Edits to a minibinder against bacterial 2-amino-3-ketobutyrate coenzyme A ligase

An exposed methionine on a strand marks this site on bacterial 2-amino-3-ketobutyrate coenzyme A ligase. An arginine lies near it, and a helical stretch adds aliphatic side chains mixed with serines and glutamates. The binder, 87 residues long, covers this surface with two helices and a loop. Structures and outcomes are computed rather than measured, with each effect drawn from a comparison of predicted interfaces.

Target sequence: MAANLASVDILEESEELVTRLRENGDFLKKELSAIGFNTGNSETPITPVIIGEAQDAKTFSAKLFENGVFATAIVFPTVPRGTARIRCMVSAAHSKNDLSLAVERFAKVGREMGIIS

Starting binder: SLREEIVARYRELFKRGKRVLKEAAAKMESPALFDDVEEGFDIFLALFATFKSGAKGPLSEEFVKRFYELADQLEAILEKIERRLAQ

Modelled complex:
């Protein structure tokens, strides 16, 4: 009986966390796609942004860092040549304001590099 | 009982995983830490899905085996992340 009550409680807490992670990831993906980035189809808290060339992905990652956004470039051999990408992580604690600021910084760097219009 | 053990193991790993993955995401400074954190999230979500599917009925042998495999994997990756955070 107690284990069943505890399992219901922890399941509800787990569901809440997973829902918030998914909502934050969906928001980030939707906003980045809307401004022209290629974000793939991931539903995990990690949002890929497909760049293509390894050096471009590394430069983009570095410029994001200079603008206060940490996102990691993933290049060959971790991914196939020509599919280099930036990976961004969200947490359940991120506010919509935090995510909106990150999207603004992606837009700034993306336009500077000519990755988006 | 076995169910009680599974629930206790899940609760421990959920609390630890939530804390460790949140801390790592906030302090992320390297590709290696990012890769480990991504793996950690994947295993964490798989464990949740497995636990959720198995918590409501008889404890099948397949569920118990899968649950403990994922639990061990999650513990191992969380330890790895914790070591990176200590550096």
């Amino acid at each position: 009986m107690a284990a069943n009550l505890a399992s219901v409680d922890i399941l509800e807490e787990s569901e809440e966390l997973v829902t918030r992670l998914r909502e934050n990831g969906d928001f980030l993906k939707k906003e980045l796609s809307a401004i022209g980035f290629n974000t793939g189809n991931s539903e995990t808290p990690i949002t890929p942004v497909i760049i293509g060339e390894a050096q471009d992905a590394k430069t983009f990652s570095a410029k994001l860092f200079e603008n206060g956004v940490f996102a990691t470039a993933i290049v060959f051999p971790t991914v196939p040549r020509g599919t280099a990408r930036i990976r961004c992580m969200v947490s359940a604690a991120h506010s919509k304001n935090d995510l909106s600021l990150a999207v603004e910084r992606f837009a700034k760097v993306g336009r500077e590099m000519g990755i988006i219009s | 009982s076995l169910r009680e053990e599974i629930v206790a193991r899940y609760r421990e790993l959920f609390k630890r995983g939530k804390r460790v993955l949140k801390e790592a995401a906030a302090k992320m400074e390297s590709p290696a830490l990012f890769d480990d954190v991504e793996e950690g999230f994947d295993i964490f979500l798989a464990l949740f899905a497995t636990f959720k599917s198995g918590a409501k009925g008889p404890l099948s042998e397949e569920f118990v085996k899968r649950f403990y495999e994922l639990a061990d994997q999650l513990e191992a990756i969380l330890e790895k992340i914790e070591r990176r955070l200590a550096q």

Each trial edits the parent, the best binder so far.

1. V37A/F48I. Binder V37 rests on target M89, and F48 covers target S14, E15 and V18. The modelled interface deteriorates sharply, and the binder cannot be placed reliably. Both edits remove nonpolar bulk, but their effects cannot be separated.

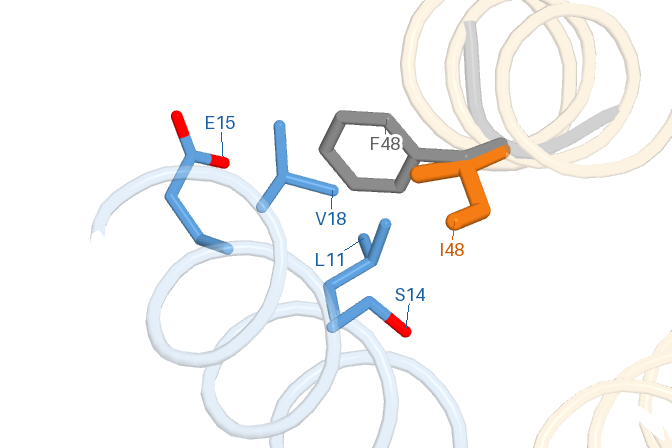
F48I is overlaid on the parent's pose, with the old side chain gray, the new one orange and target L11, S14, E15 and V18 blue. Each close-up shows one of several predicted models, with close polar atoms joined by dashes; some don't hold up in repeat predictions, and the text doesn't count them.

2. E38Y/F48N. Binder E38 lies against target I46 and pairs with target R87, while F48 sits on the target helix. The edits are expected to reduce affinity greatly. No dependable pose emerges; losing the charge pair, putting an amide beside target V18, or both may be responsible.

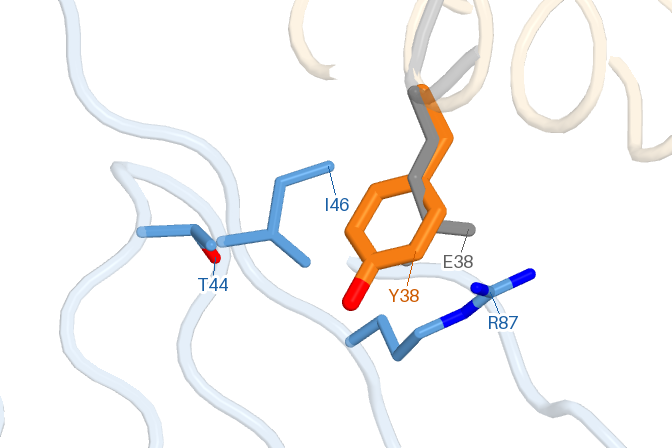
E38Y is overlaid on the parent's pose near target T44, I46 and R87.

3. F48L. The ring over target S14, E15 and V18 is now replaced alone. Predicted affinity falls steeply, and the binding mode becomes uncertain. Leucine is also nonpolar, so in this parent side-chain shape seems to matter beyond hydrophobicity.

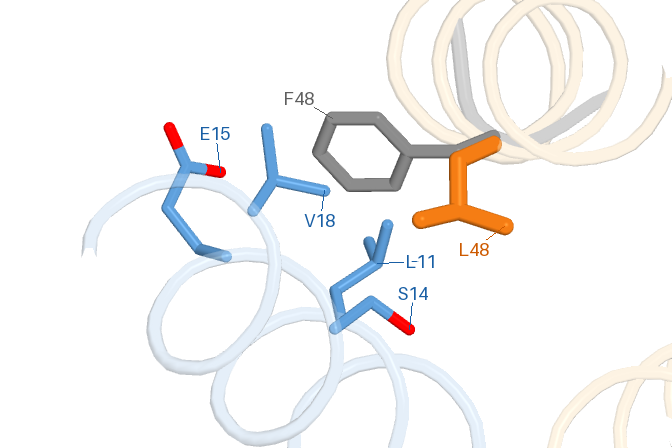
F48L is overlaid on the parent's pose near target L11, S14, E15 and V18.

4. K22D. Binder K22, in helix 1, has no lasting contact with the target. The modelled interface improves, and the edit is kept. D22 grazes target S91 and A93, while binder K18 loses its salt bridge to target E13. These contacts do not readily explain the gain.

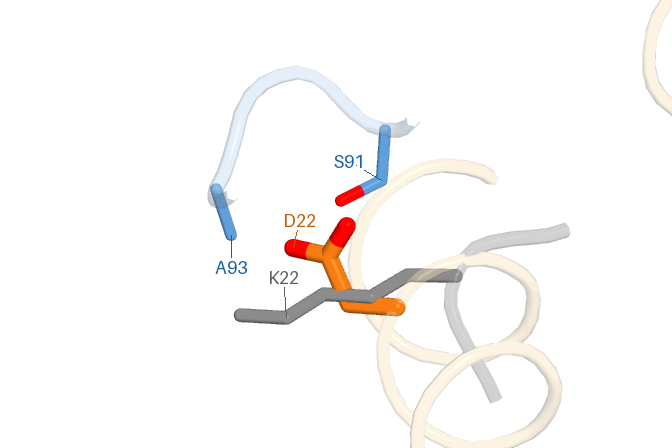
K22D is shown beside target S91 and A93.

5. E29N. Binder E29, in the loop, skims target F65 and F70. The edit is expected to enhance affinity and passes into the parent. N29 retains only a light touch on F70, so the benefit may come from removing a charge beside an aromatic patch.

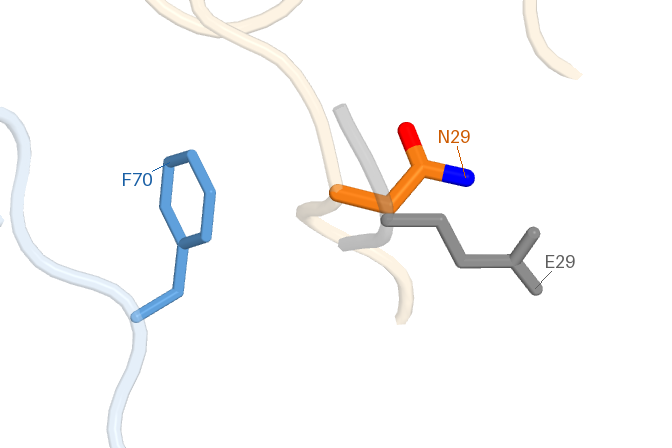
E29N appears with target F70.

6. F14N. From helix 1, binder F14 spans target I10, E13, S14 and L17. The modelled interface deteriorates severely. N14 keeps I10 and hydrogen-bonds to S14, and binder D22 gains a hydrogen bond to the backbone of target A92. These polar bonds apparently cannot replace the ring's broad packing.

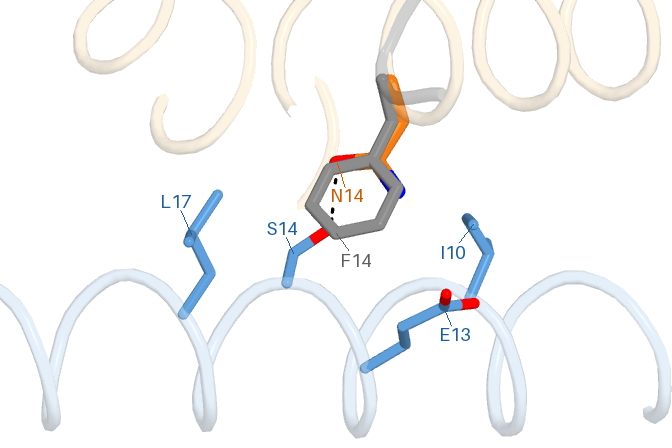
F14N is drawn among target I10, E13, S14 and L17.

7. K52W. Binder K52, in helix 2, lies along target L11 and forms a salt bridge with target E15. A large drop in affinity is predicted. W52 presses against both residues without pairing charges, and a rigid indole probably suits this partly acidic edge less than a flexible cation does.

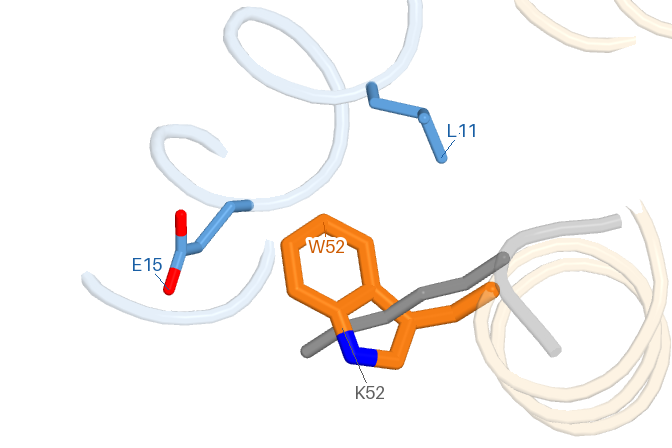
K52W is shown with target L11 and E15.

8. F14Y/M28A. Binder F14 covers the target helix, and M28, in the loop, meets target F70 and M89. Together the edits are expected to reduce affinity. Y14 keeps the same partners, whereas A28 reaches only F70. Losing M89 is a plausible cause, although the added hydroxyl could also carry a cost.

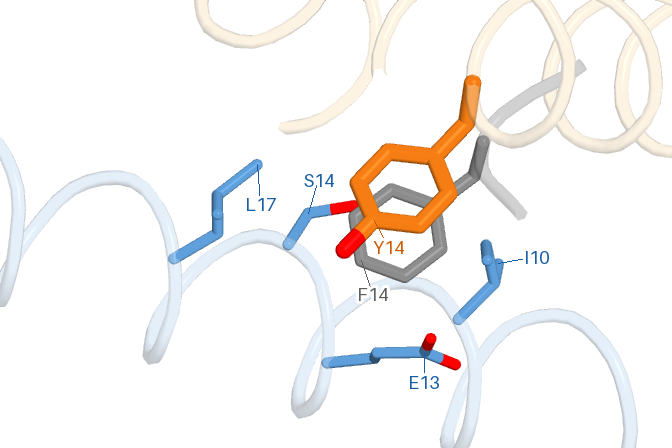
F14Y appears among target I10, E13, S14 and L17.

9. K18V/K56Y. Binder K18 leans on target L17, and loop residue K56 brushes target L11. Predicted affinity is about the same, so the parent stays. V18 still meets L17, while Y56 contacts target S7 and L11 and hydrogen-bonds to the S7 backbone. Binder R11 gains packing on target A6, but binder F51 loses L11, so the changes may cancel.

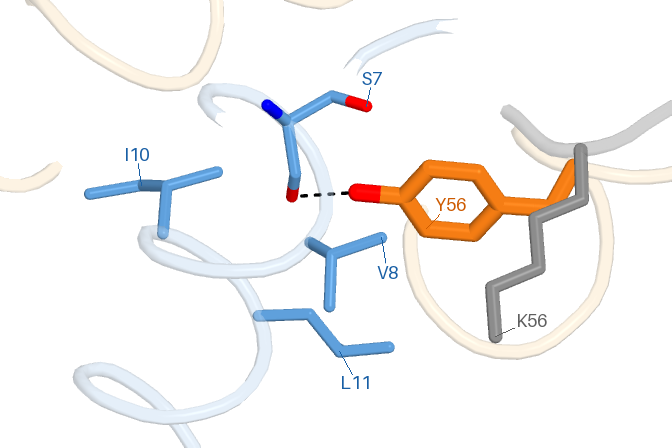
K56Y is drawn with target S7, V8, I10 and L11.

10. M28L/F48I. Binder M28 sits against target F70 and M89, and F48 against target S14, E15 and V18. The modelled interface improves greatly, and both edits are carried forward. L28 keeps its partners and I48 retains only V18; binder F41 gains target S91, and binder L45 leaves V18. Leucine may fit the F70 patch more snugly, but neither edit is isolated. F48I also features in trial 1, so its effect may depend on the surrounding sequence, or its partner edit may dominate each time.

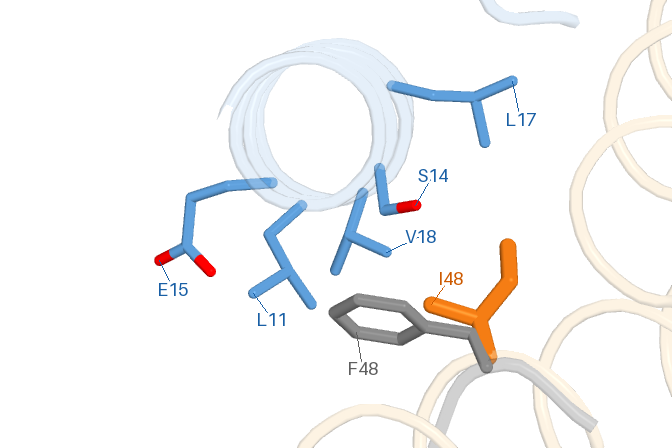
F48I is shown with target L11, S14, E15, L17 and V18.

11. A55I. Binder A55 lies in a loop with no persistent target contact. The modelled interface is essentially unchanged, and the edit is dropped. I55 just reaches target S7 and L11, probably burying too little surface to matter.

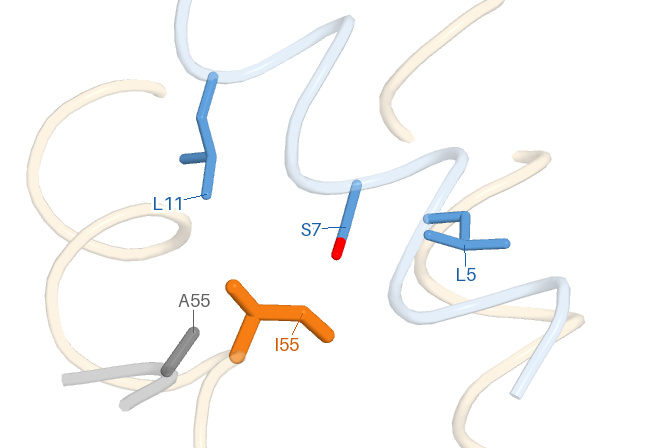
A55I appears near target L5, S7 and L11.

12. E12R. Binder E12, in helix 1, has no regular partner on the target. Reversing its charge leaves expected affinity level and the parent in place. R12 also stays clear of the target, which likely explains the indifference.

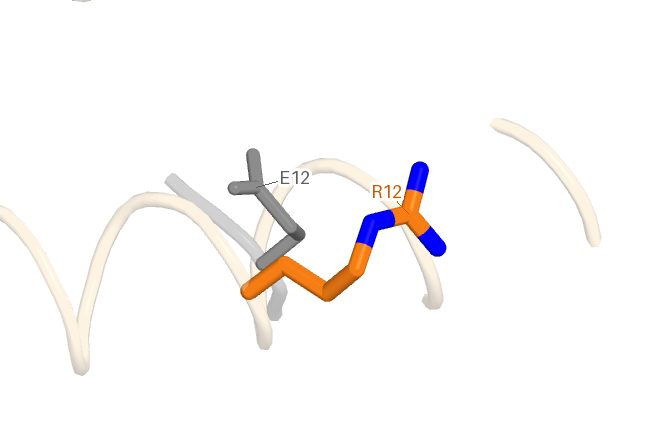
E12R is shown with no target residue close enough to draw.

13. F41I. From helix 2, binder F41 touches target L21, P45, M89 and S91. Little change in affinity is predicted, and F41 remains. I41 contacts only M89, which suggests that the ring's wider reach is dispensable here.

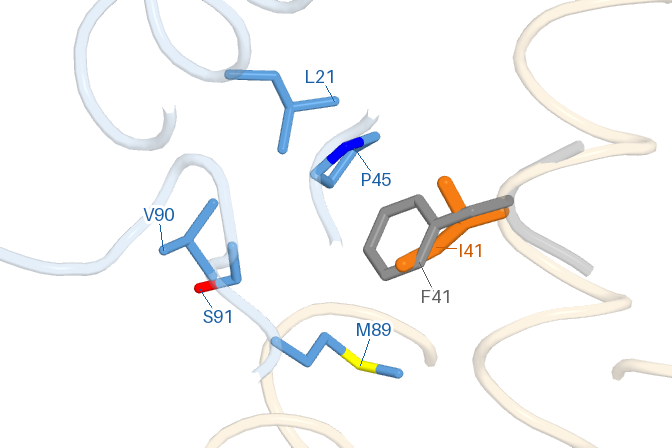
F41I is drawn with target L21, P45, M89, V90 and S91.

14. A25V. Binder A25, in helix 1, makes glancing contact with target M89 and S91. This edit is expected to enhance affinity and joins the parent. V25 settles against both residues, while binder F41 gives up S91. The added methyl groups probably fill a gap beside the methionine.

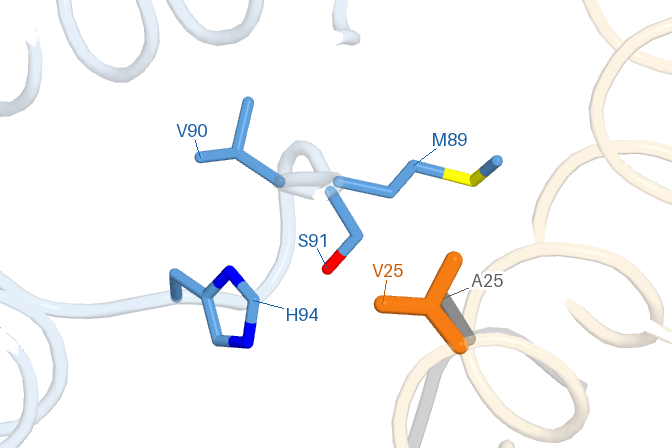
A25V appears beside target M89, V90, S91 and H94.

15. V7Q. Binder V7, early in helix 1, lightly touches target S7. The modelled interface holds steady, and the edit is not kept. Q7 hydrogen-bonds to S7 and binder F41 regains target S91, but binder F51 loses target I10. A hydrogen bond at the rim may gain little in competition with water.

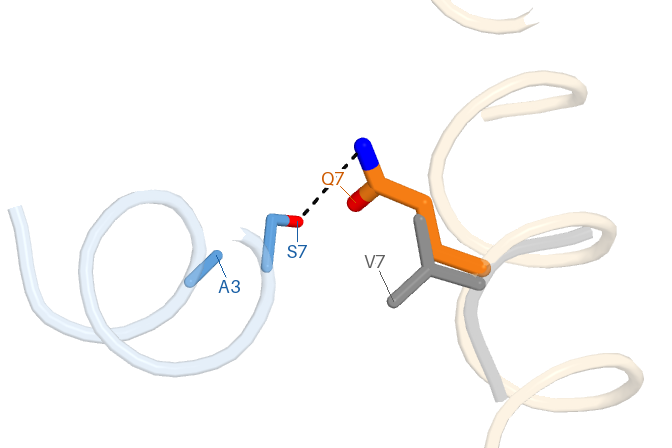
V7Q is shown near target A3 and S7.

16. K18W/N29I. Binder K18 rests on target L17, and N29 grazes target F70. The pair is expected to reduce affinity substantially. W18 adds target R20 and A92, and I29 still only grazes F70. Binder D22 bonds to the A92 backbone, and binder L45 meets target P45. The added contacts do not explain the loss, and either edit could be responsible.

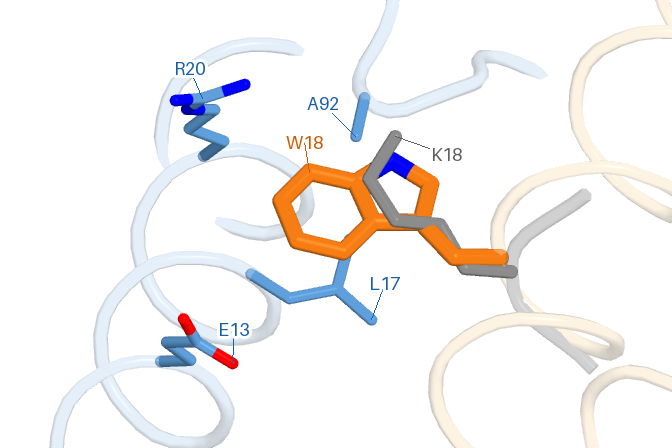
K18W is drawn with target E13, L17, R20 and A92.

17. A46S. Binder A46, in helix 2, makes no sustained contact with the target. The modelled interface neither improves nor deteriorates appreciably, so the parent stands. S46 finds no partner either, presumably because it lies off the binding face.

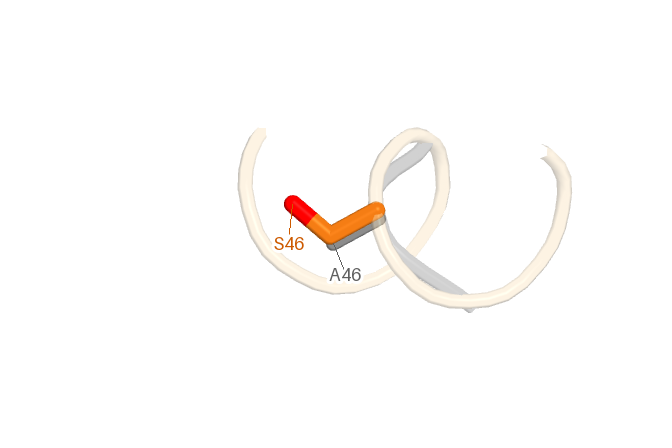
A46S appears with no target residue near enough to draw.

18. A46S/L47F. Neither of these neighbours in binder helix 2 engages the target. Expected affinity hardly moves, and neither edit is retained. Even the larger F47 makes no stable contact, consistent with a position outside the interface.

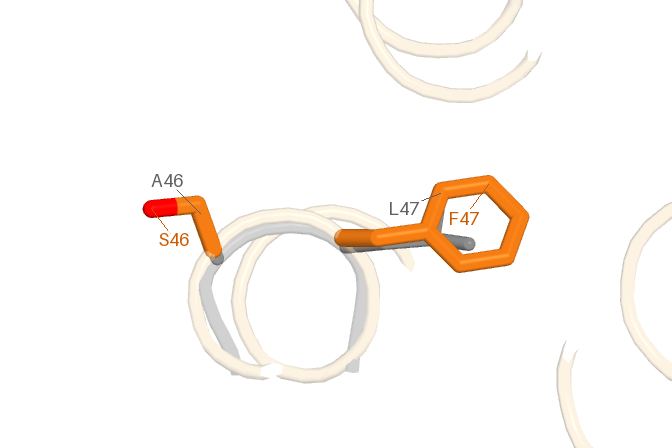
A46S/L47F is shown with no target residue in drawing range.

19. K15H/L47F. Binder K15, in helix 1, lacks a consistent target partner, as does L47. The modelled interface is much as before, and the parent is kept. H15 hydrogen-bonds to target E13, F47 remains unengaged, and binder K52 loses its packing on target L11. The gain and loss may offset each other.

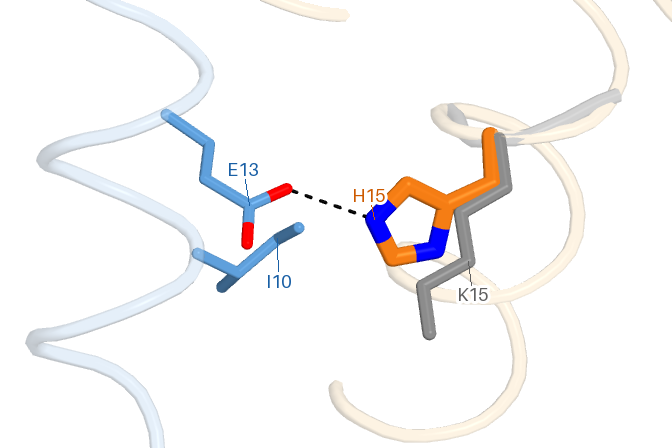
K15H is drawn beside target I10 and E13.

The best design is the variant from trial 14, which carries K22D/A25V/M28L/E29N/F48I. Its interface is predicted with confidence, and its expected affinity is far above that of the starting binder.

Final binder: SLREEIVARYRELFKRGKRVLDEAVAKLNSPALFDDVEEGFDIFLALIATFKSGAKGPLSEEFVKRFYELADQLEAILEKIERRLAQ

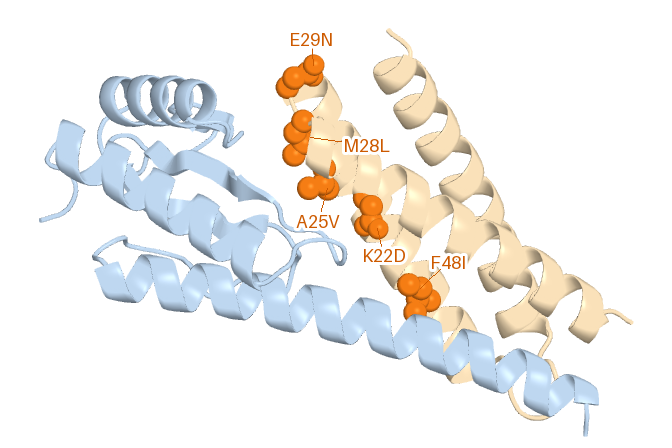
The final complex shows the target in pale blue, the binder in pale orange and the side chains that differ from the start as orange spheres.

The predictions favor close nonpolar packing around target M89 and F70, supplied by binder V25, L28, F34, V37 and F41. Valine does better than alanine at 25, leucine at 28 is supported only alongside I48, and position 41 accepts isoleucine. At the edge of this patch, aspartate is preferred to lysine at 22, and asparagine to glutamate at 29. Binder D35 and E38 pair with target R87, although neither is tested alone.

Along the target's helical stretch, the models favor a broad ring at binder position 14, backed by binder Y10, R11, F44 and F51, and lysine over tryptophan at 52. Position 48 holds phenylalanine or isoleucine against target V18 in the favored designs, but leucine fares poorly in the starting sequence, so nonpolar residues are not interchangeable there. The predictions argue against a small polar residue at 14, and against the combinations that shrink 28 or 37 to alanine, replace E38 and F48 with tyrosine and asparagine, or join W18 with I29. Extra hydrogen bonds at the rim and edits off the binding face bring little predicted benefit.